# Designing a nanobody against a Cohnella DUF2508 domain-containing protein

Target sequence: MPGKSERDQTAAKMAEIERLTDQIREAERECAVANYRFQMAVGADEVDYAIFAMEAAEKKLSMLLKKAKQLWNAHHEAHEENREVGP

Starting nanobody, numbered sequentially like the target: EVQLQASGGGFVQPGGSLRLSCAASGYTSGIYLIGWFRQAPGKEREFVSAILTGRSGTTYYADSVKGRFTISRDNSKNTVYLQMNSLRAEDTATYYCAPGEAILRILSGSGDDYWGQGTQVTVSS

Predicted complex (target, then binder):
């Protein structure tokens, strides 16, 4: 029977995946809010602010995608390493 | 609800090229990260490429396709493209487009909620 430490490590991995998923969804909502602000903006100052907010939210999405790709690549490397090992 | 539909697949010889299209049906507001994924028979779905569809247009590629594939977006249309050059046999797969968090759903084991019909790409002599 697996020990408590092994179950904790598995739970921590799944929690990280869930956290990243939530962060991506939140960053997309931030983009939607910034886009709405842009559509409703009146005058150059409000337009400039809306553009800055949009760029910030897009940068956050970029950073989160890089993390997701790294996690995905690590998952794939583990699976390929297991396939290579023969008796 | 938004569905992203991939199209443009076909048969091609090694070294050939194809361009895939990802078109939205319905509203796409709130989707700012779109990715391409592929699945060969008997293999796990894998990430291919992604693009931010907002102002930056930043792109991402899996190492296996970098330099051969180009993802792009037509800002006047709600369509994302994947230009695939120098195709190899290992590129043979069904290709899908989906929201960017779909890469994480592969890891979590969540199934087919995002995946519409894919488009088949076959690279063979």
């Amino acid at each position: 029977m697996p020990g408590k430490s092994e179950r904790d490590q598995t739970a921590a991995k799944m929690a990280e995946i869930e956290r990243l998923t939530d962060q991506i969804r939140e960053a997309e909502r931030e983009c939607a809010v910034a886009n709405y602000r842009f559509q409703m903006a009146v005058g150059a100052d409000e337009v400039d602010y809306a553009i800055f907010a949009m760029e910030a939210a897009e940068k956050k999405l970029s950073m989160l995608l890089k993390k997701a790709k790294q996690l995905w690549n690590a998952h794939h490397e583990a699976h390929e390493e297991n396939r290579e090992v023969g008796p | 609800e938004v569905q992203l539909q991939a199209s443009g697949g076909g048969f091609v010889q090694p070294g050939g090229s194809l361009r895939l299209s990802c078109a939205a049906s319905g509203y796409t507001s709130g989707i700012y990260l779109i990715g391409w994924f592929r699945q060969a028979p008997g293999k796990e779905r894998e990430f291919v490429s992604a693009i931010l569809t907002g102002r930056s247009g930043t792109t991402y590629y899996a190492d296996s396709v970098k330099g051969r594939f180009t993802i792009s977006r037509d800002n006047s249309k709600n369509t994302v493209y994947l230009q695939m050059n120098s195709l190899r046999a290992e590129d043979t797969a069904t290709y899908y487009c989906a929201p960017g968090e779909a890469i994480l759903r592969i890891l979590s084991g969540s199934g087919d909620d995002y995946w519409g019909q894919g488009t088949q790409v076959t690279v063979s002599s």

All structures and binding changes here are computed predictions, not experimental observations.

## L33F

Does L33F make a better or a worse predicted binder? A worse one. L33, in the binder's CDR1, rests against target L65, but with phenylalanine there the model cannot settle on a bound arrangement. The larger, rigid ring may crowd this spot. The starting sequence remains the working design.

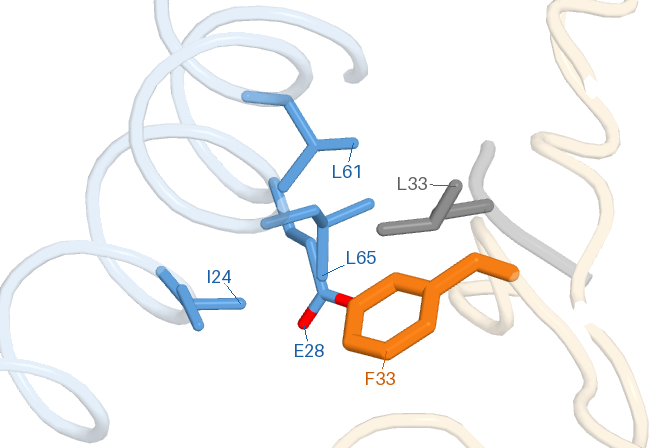
L33F near target I24, E28, L61 and L65, with the old side chain gray, the new one orange and target residues blue. Here and below, any dashes link polar atoms that lie close in one sampled model; the discussion ignores those that don't recur across predictions.

## I103Q + S108P + Y114D

Are these CDR3 swaps tolerated without loss of predicted affinity? No, the loss is large. Binder I103 lies against target W72, S108 grazes target M14 and I17, and Y114 makes no consistent contact. The variant has no reliable placement. A polar glutamine beside tryptophan or a loop-stiffening proline could be responsible, but their effects cannot be separated.

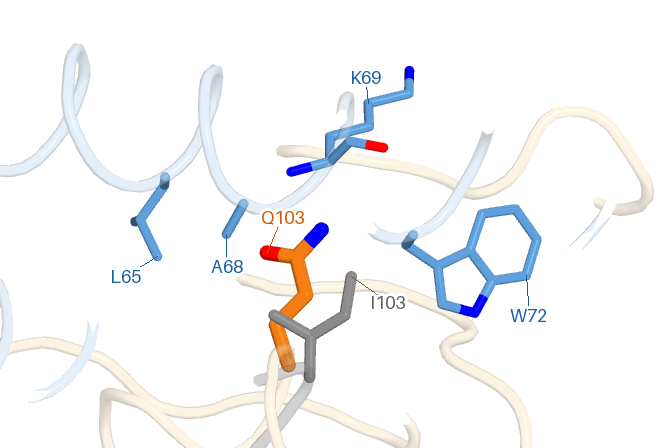
I103Q with target L65, A68, K69 and W72.

## R55K

If only improvements are worth keeping, does R55K qualify? It doesn't; predicted binding goes down. R55, in the binder's CDR2, leans on target I51 and M54 and has a backbone hydrogen bond to target E58. Lysine keeps the charge, yet the docking becomes uncertain, so arginine's broad, flat tip may be what counts.

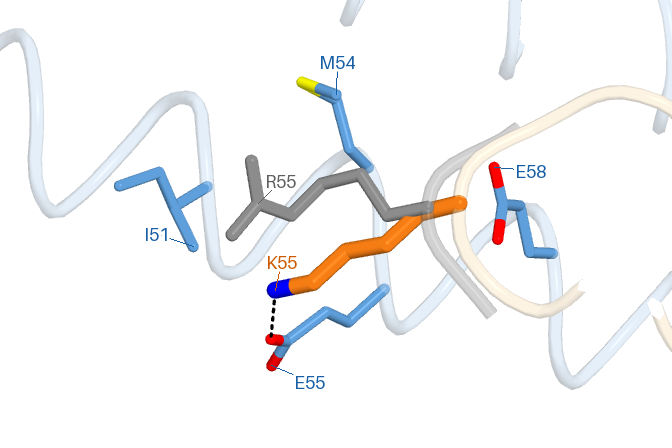
R55K with target I51, M54, E55 and E58.

## L104A

What consequence does L104A have? Essentially none for predicted binding. The CDR3 leucine nestles against target L20, T21 and A68, whereas alanine only brushes I17, L20 and T21. Other contacts shift and may compensate: binder E101 gains a backbone hydrogen bond to target E28, and binder L107 trades target I17 and H75 for A68. The working design keeps leucine.

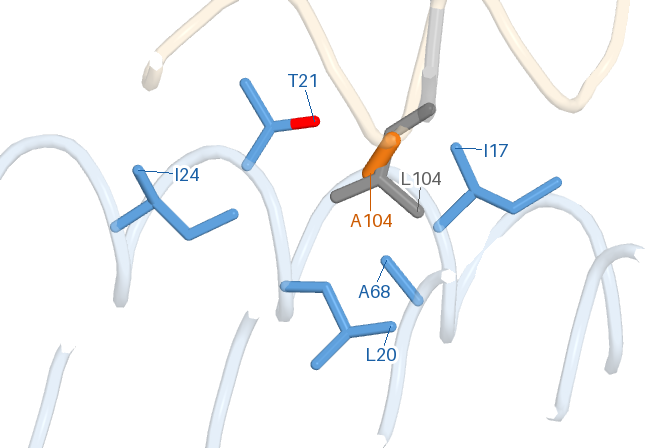
L104A with target I17, L20, T21, I24 and A68.

## G54L

With G54L, does the binder hold the target any differently? Yes, it is predicted to hold on better. The CDR2 glycine hardly reaches target E58. Leucine settles against target C31, N35, M54 and E58 and adds a backbone hydrogen bond to E58, probably covering helix surface that glycine leaves bare. G54L joins the working design.

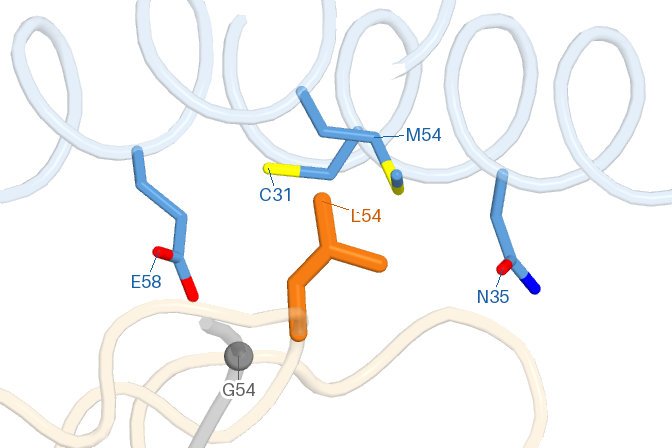
G54L with target C31, N35, M54 and E58.

## G30H + Y32L + I103D

Is this variant a better or a worse predicted binder? A far worse one, with no dependable bound structure. In the working design, CDR1's G30 skims target E28, while Y32 covers target E28, C31 and A32 and has a backbone hydrogen bond to E28. Binder I103 meets target K69 and W72. Losing the aromatic ring or putting a charge against W72 could hurt, but neither is tested alone.

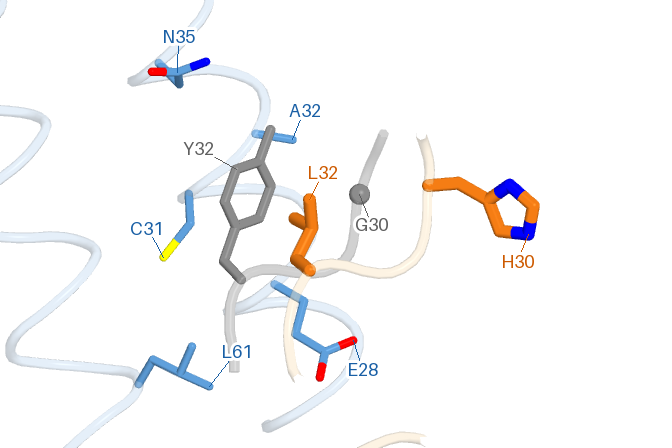
Y32L and G30H with target E28, C31, A32, N35 and L61.

## L107V

Is L107V tolerated? Yes, and predicted affinity even improves. The CDR3 leucine touches target I17, L71, W72 and H75, and valine keeps all but L71. The binder's framework also gains contacts: E44 with target H75, Y60 with target K66, and A62 with target W72. The shorter side chain may let the nanobody seat more closely. L107V is carried forward.

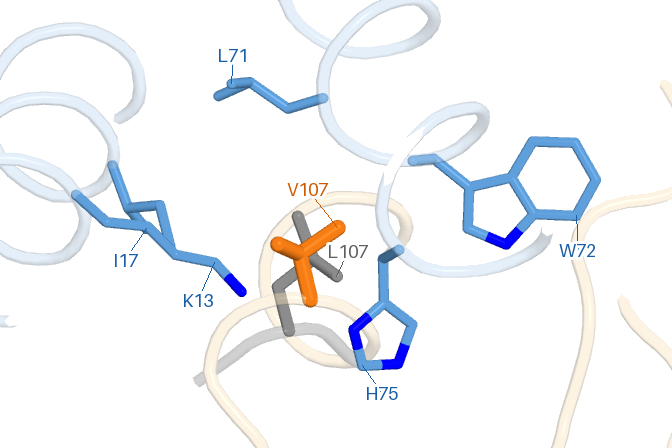
L107V with target K13, I17, L71, W72 and H75.

## R55Y

Does R55Y qualify as an improvement? It doesn't; predicted binding is flat. Tyrosine preserves arginine's contacts with target I51 and M54 and the backbone bond to E58. It also reaches target E55, though binder L52, Y60 and A62 each give up some contact. Together with the lysine result, this suggests that a flat surface matters more here than positive charge. R55 stays.

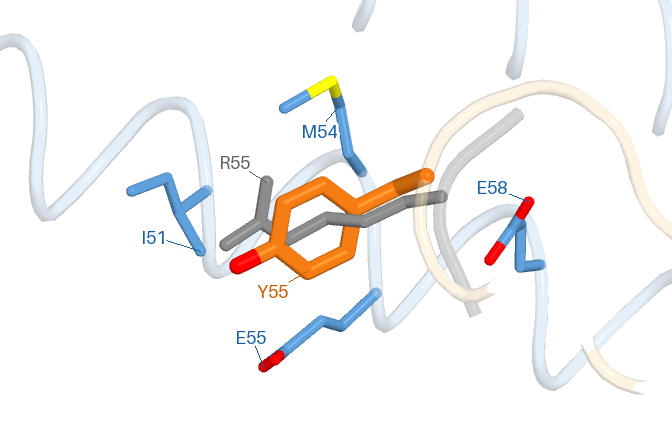
R55Y with target I51, M54, E55 and E58.

## L52R + L54I + I103V

What do these swaps do to predicted binding? It becomes much weaker, and the model finds no convincing complex. Binder L52 normally sits against target E58, L61 and S62, L54 covers the patch around target C31 and M54, and I103 meets target K69 and W72. Arginine may fit poorly in leucine's place, but the two subtler swaps could also contribute.

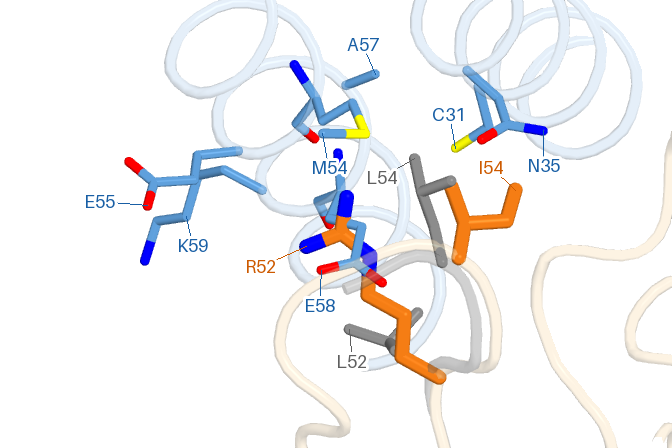
L54I and L52R, laid onto the earlier design's pose, with target C31, N35, M54, E55, E58 and K59.

## T53K

Does T53K change the binder's hold? Yes, it is predicted to lose much of it. The CDR2 threonine only grazes target E58, and lysine finds no lasting partner despite that nearby acid. Binder L33 loses contact with target L61, L52 with target S62, and L54 with target N35. Threonine may therefore support the loop shape that positions its neighbours.

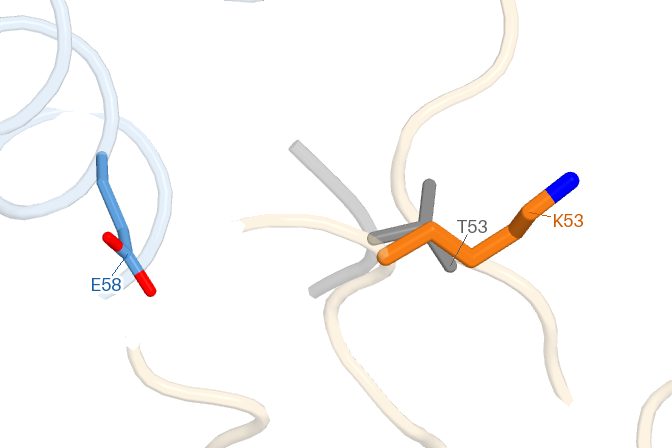
T53K with target E58.

## L54I + E101D + L104F

Do these swaps make a better or a worse predicted binder? A far worse one. Binder I54 loses target N35 and the backbone bond to E58, and neighbouring R55 loses its E58 bond too. In CDR3, D101 keeps glutamate's salt bridge with target R25, while F104 spreads across target L20, I24, L64, A68 and L71. The disturbance around E58 may outweigh that wider coverage, though no swap is isolated.

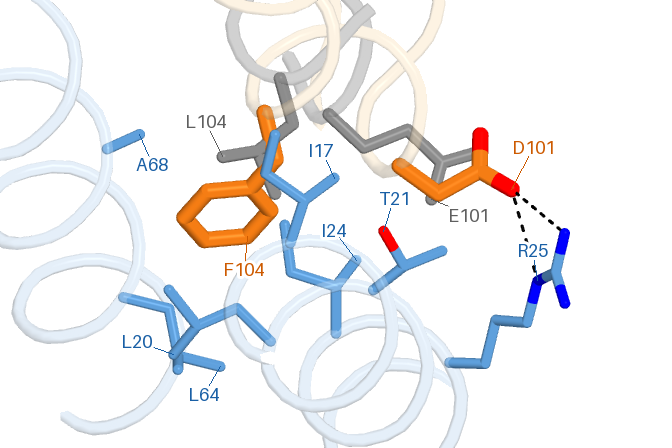
L104F and E101D with target I17, L20, T21, I24, R25, L64 and A68.

## L54F

Is L54F tolerated without loss? No, predicted affinity drops. Phenylalanine still meets target C31, M54 and E58, but loses N35 and the backbone bond to E58. Binder R55 also loses its E58 bond and its contact with target I51. The ring probably displaces the loop from where leucine holds it, so leucine stays.

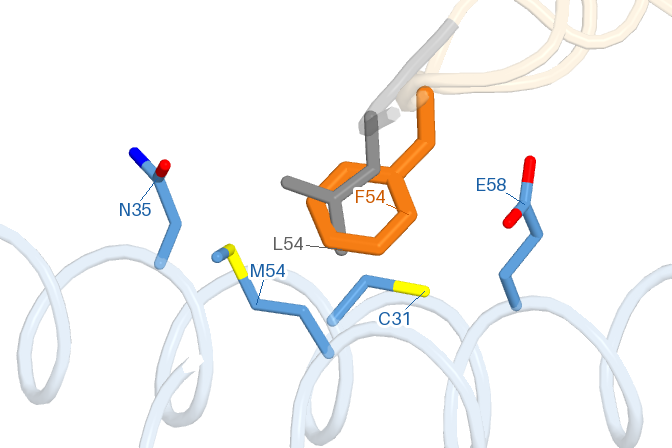
L54F with target C31, N35, M54 and E58.

## S108G

Does S108G earn a place by improving the design? It doesn't; predicted binding is about level. The CDR3 serine rests on target M14 and I17, which glycine only skims, and binder E44 loosens against target H79. These contacts seem to contribute little. Serine is retained.

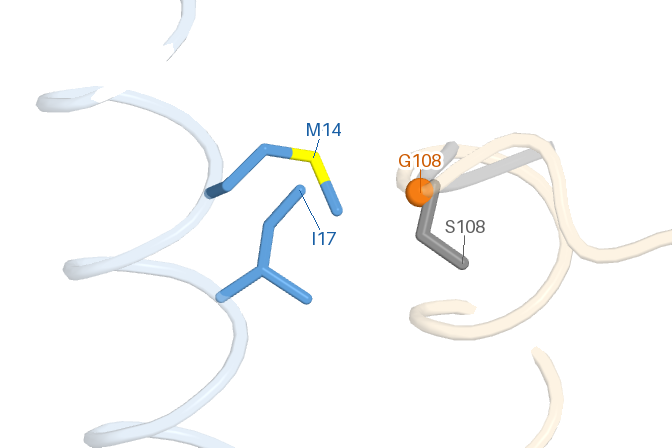
S108G with target M14 and I17.

## L54G

What follows from L54G? Predicted binding becomes weaker. Restoring glycine removes leucine's contacts with target C31, N35 and M54 and its backbone bond, leaving only a faint touch on E58. Binder R55 also slips off target I51. This supports the idea that leucine usefully fills the space, and it remains in the working design.

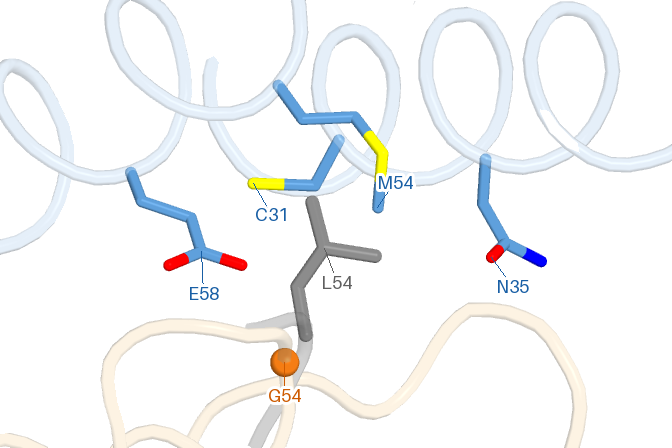
L54G with target C31, N35, M54 and E58.

## L54S + R55S + L104E

Does this variant hold the target differently? Yes, its predicted hold is far weaker, and its position cannot be pinned down. The serines remove the CDR2 side chains that cover target C31, N35, I51 and M54. Glutamate brings a charge to the mostly nonpolar patch of target L20, T21 and A68. Each is a plausible liability, but their shares are unknown.

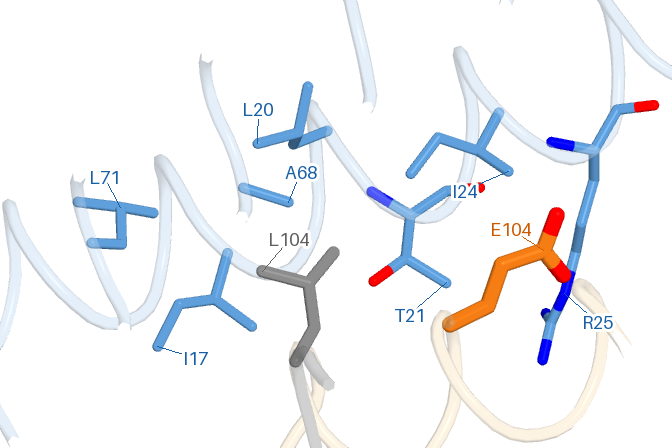
L104E, laid onto the earlier design's pose, with target I17, L20, T21, I24, R25, A68 and L71.

## L33G + E101V + I106L

Is the result a better or a worse predicted binder? A better one. Binder G33 gives up leucine's contacts with target L61 and L65 but keeps the backbone bond to E28. V101 exchanges a salt bridge with target R25 for nonpolar contact with target T21 and I24. L106 stays against target W72, as isoleucine does, and adds a backbone hydrogen bond to H75.

Elsewhere, framework E44 shifts from target H75 to hydrogen-bond with H79, and Y60 gains a bond to the backbone of target S62. A closer overall fit may explain the gain, but no single swap can be credited. All three enter the working design.

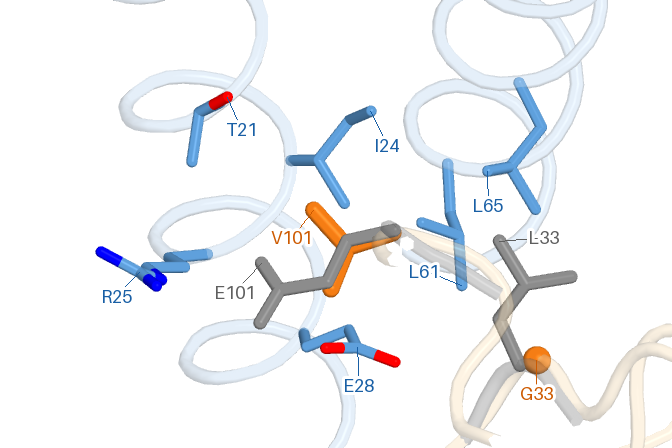
E101V and L33G with target T21, I24, R25, E28, L61 and L65.

## S108R

Is S108R tolerated? Yes, with predicted affinity essentially unchanged. Arginine keeps serine's contact with target I17 and adds a salt bridge to target E18, while binder Y32 loosens against target E28. Exposed salt bridges often bring little net benefit because water already satisfies both charges, which may apply here. S108 stays.

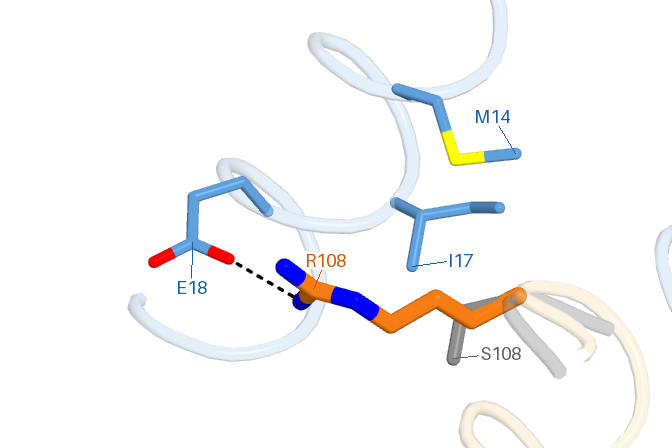
S108R with target M14, I17 and E18.

## G30P

Does G30P count as an improvement? No, predicted binding is flat. Like glycine, proline at this CDR1 position scarcely meets target E28. Binder Y32 gains a hydrogen bond to target N35 but loses some contact with E28, and Y60 leaves target L65. These small shifts may cancel, and glycine is kept.

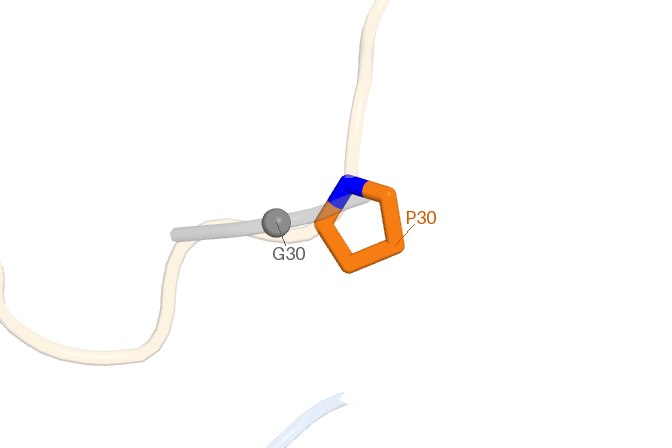
G30P, with no target residue close enough to be drawn.

## L104I

What effect does L104I have? Predicted binding becomes weaker. Isoleucine keeps target L20 and A68 but trades T21 for I17. Binder Y32 loses its contacts with target E28, including the backbone bond, and Y60 leaves target L65. Since alanine is tolerated here, branching next to the backbone is a likelier problem than lost bulk. Leucine stays.

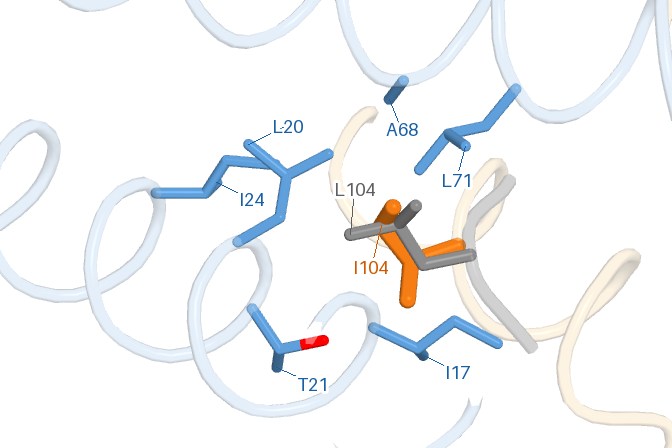
L104I with target I17, L20, T21, I24, A68 and L71.

## The resulting design

The best design carries L33G + G54L + E101V + I106L + L107V. It has a confidently modelled interface and is predicted to bind far better than the starting nanobody.

Final sequence: EVQLQASGGGFVQPGGSLRLSCAASGYTSGIYGIGWFRQAPGKEREFVSAILTLRSGTTYYADSVKGRFTISRDNSKNTVYLQMNSLRAEDTATYYCAPGVAILRLVSGSGDDYWGQGTQVTVSS

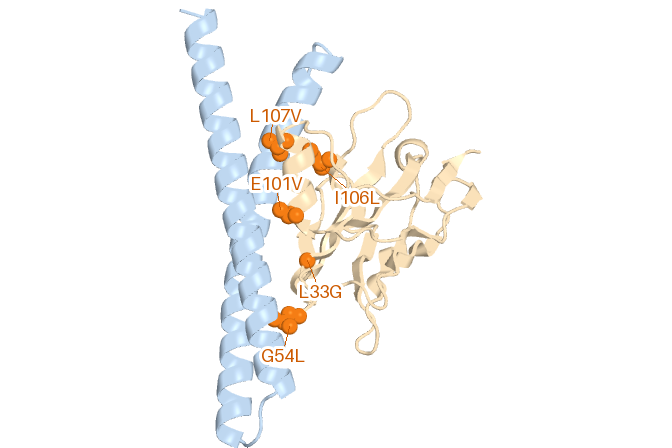
The whole final complex, with the target pale blue, the binder pale orange and side chains that differ from the start as orange spheres.

## What this target wants from a binder

The predictions favor well-fitted, mostly nonpolar side chains along the target's helices, with hydrogen bonds to target E58 and E28. In the binder's CDR2, they favor leucine at 54 over glycine or phenylalanine, threonine at 53, and a flat-ended arginine or tyrosine at 55. Binder L54, R55 and S56 all bond to target E58, with L52 alongside.

In CDR3, they favor valine at 107 against target I17, W72 and H75, and leucine or alanine at 104 near target L20 and T21. G33, V101 and L106 are supported only as a set. Keeping I103 against target W72 and Y32 against target C31 and A32 looks prudent, though both are changed only in combinations. The binder's framework contributes too, with F47 on target W72, Y60 on target S62 and L65, and E44 on target H79.

The predictions disfavor phenylalanine at binder 33 or 54, lysine at 53 or 55, and isoleucine at 104. The swaps tried alone at 30 and 108 make little difference, even when one adds a salt bridge.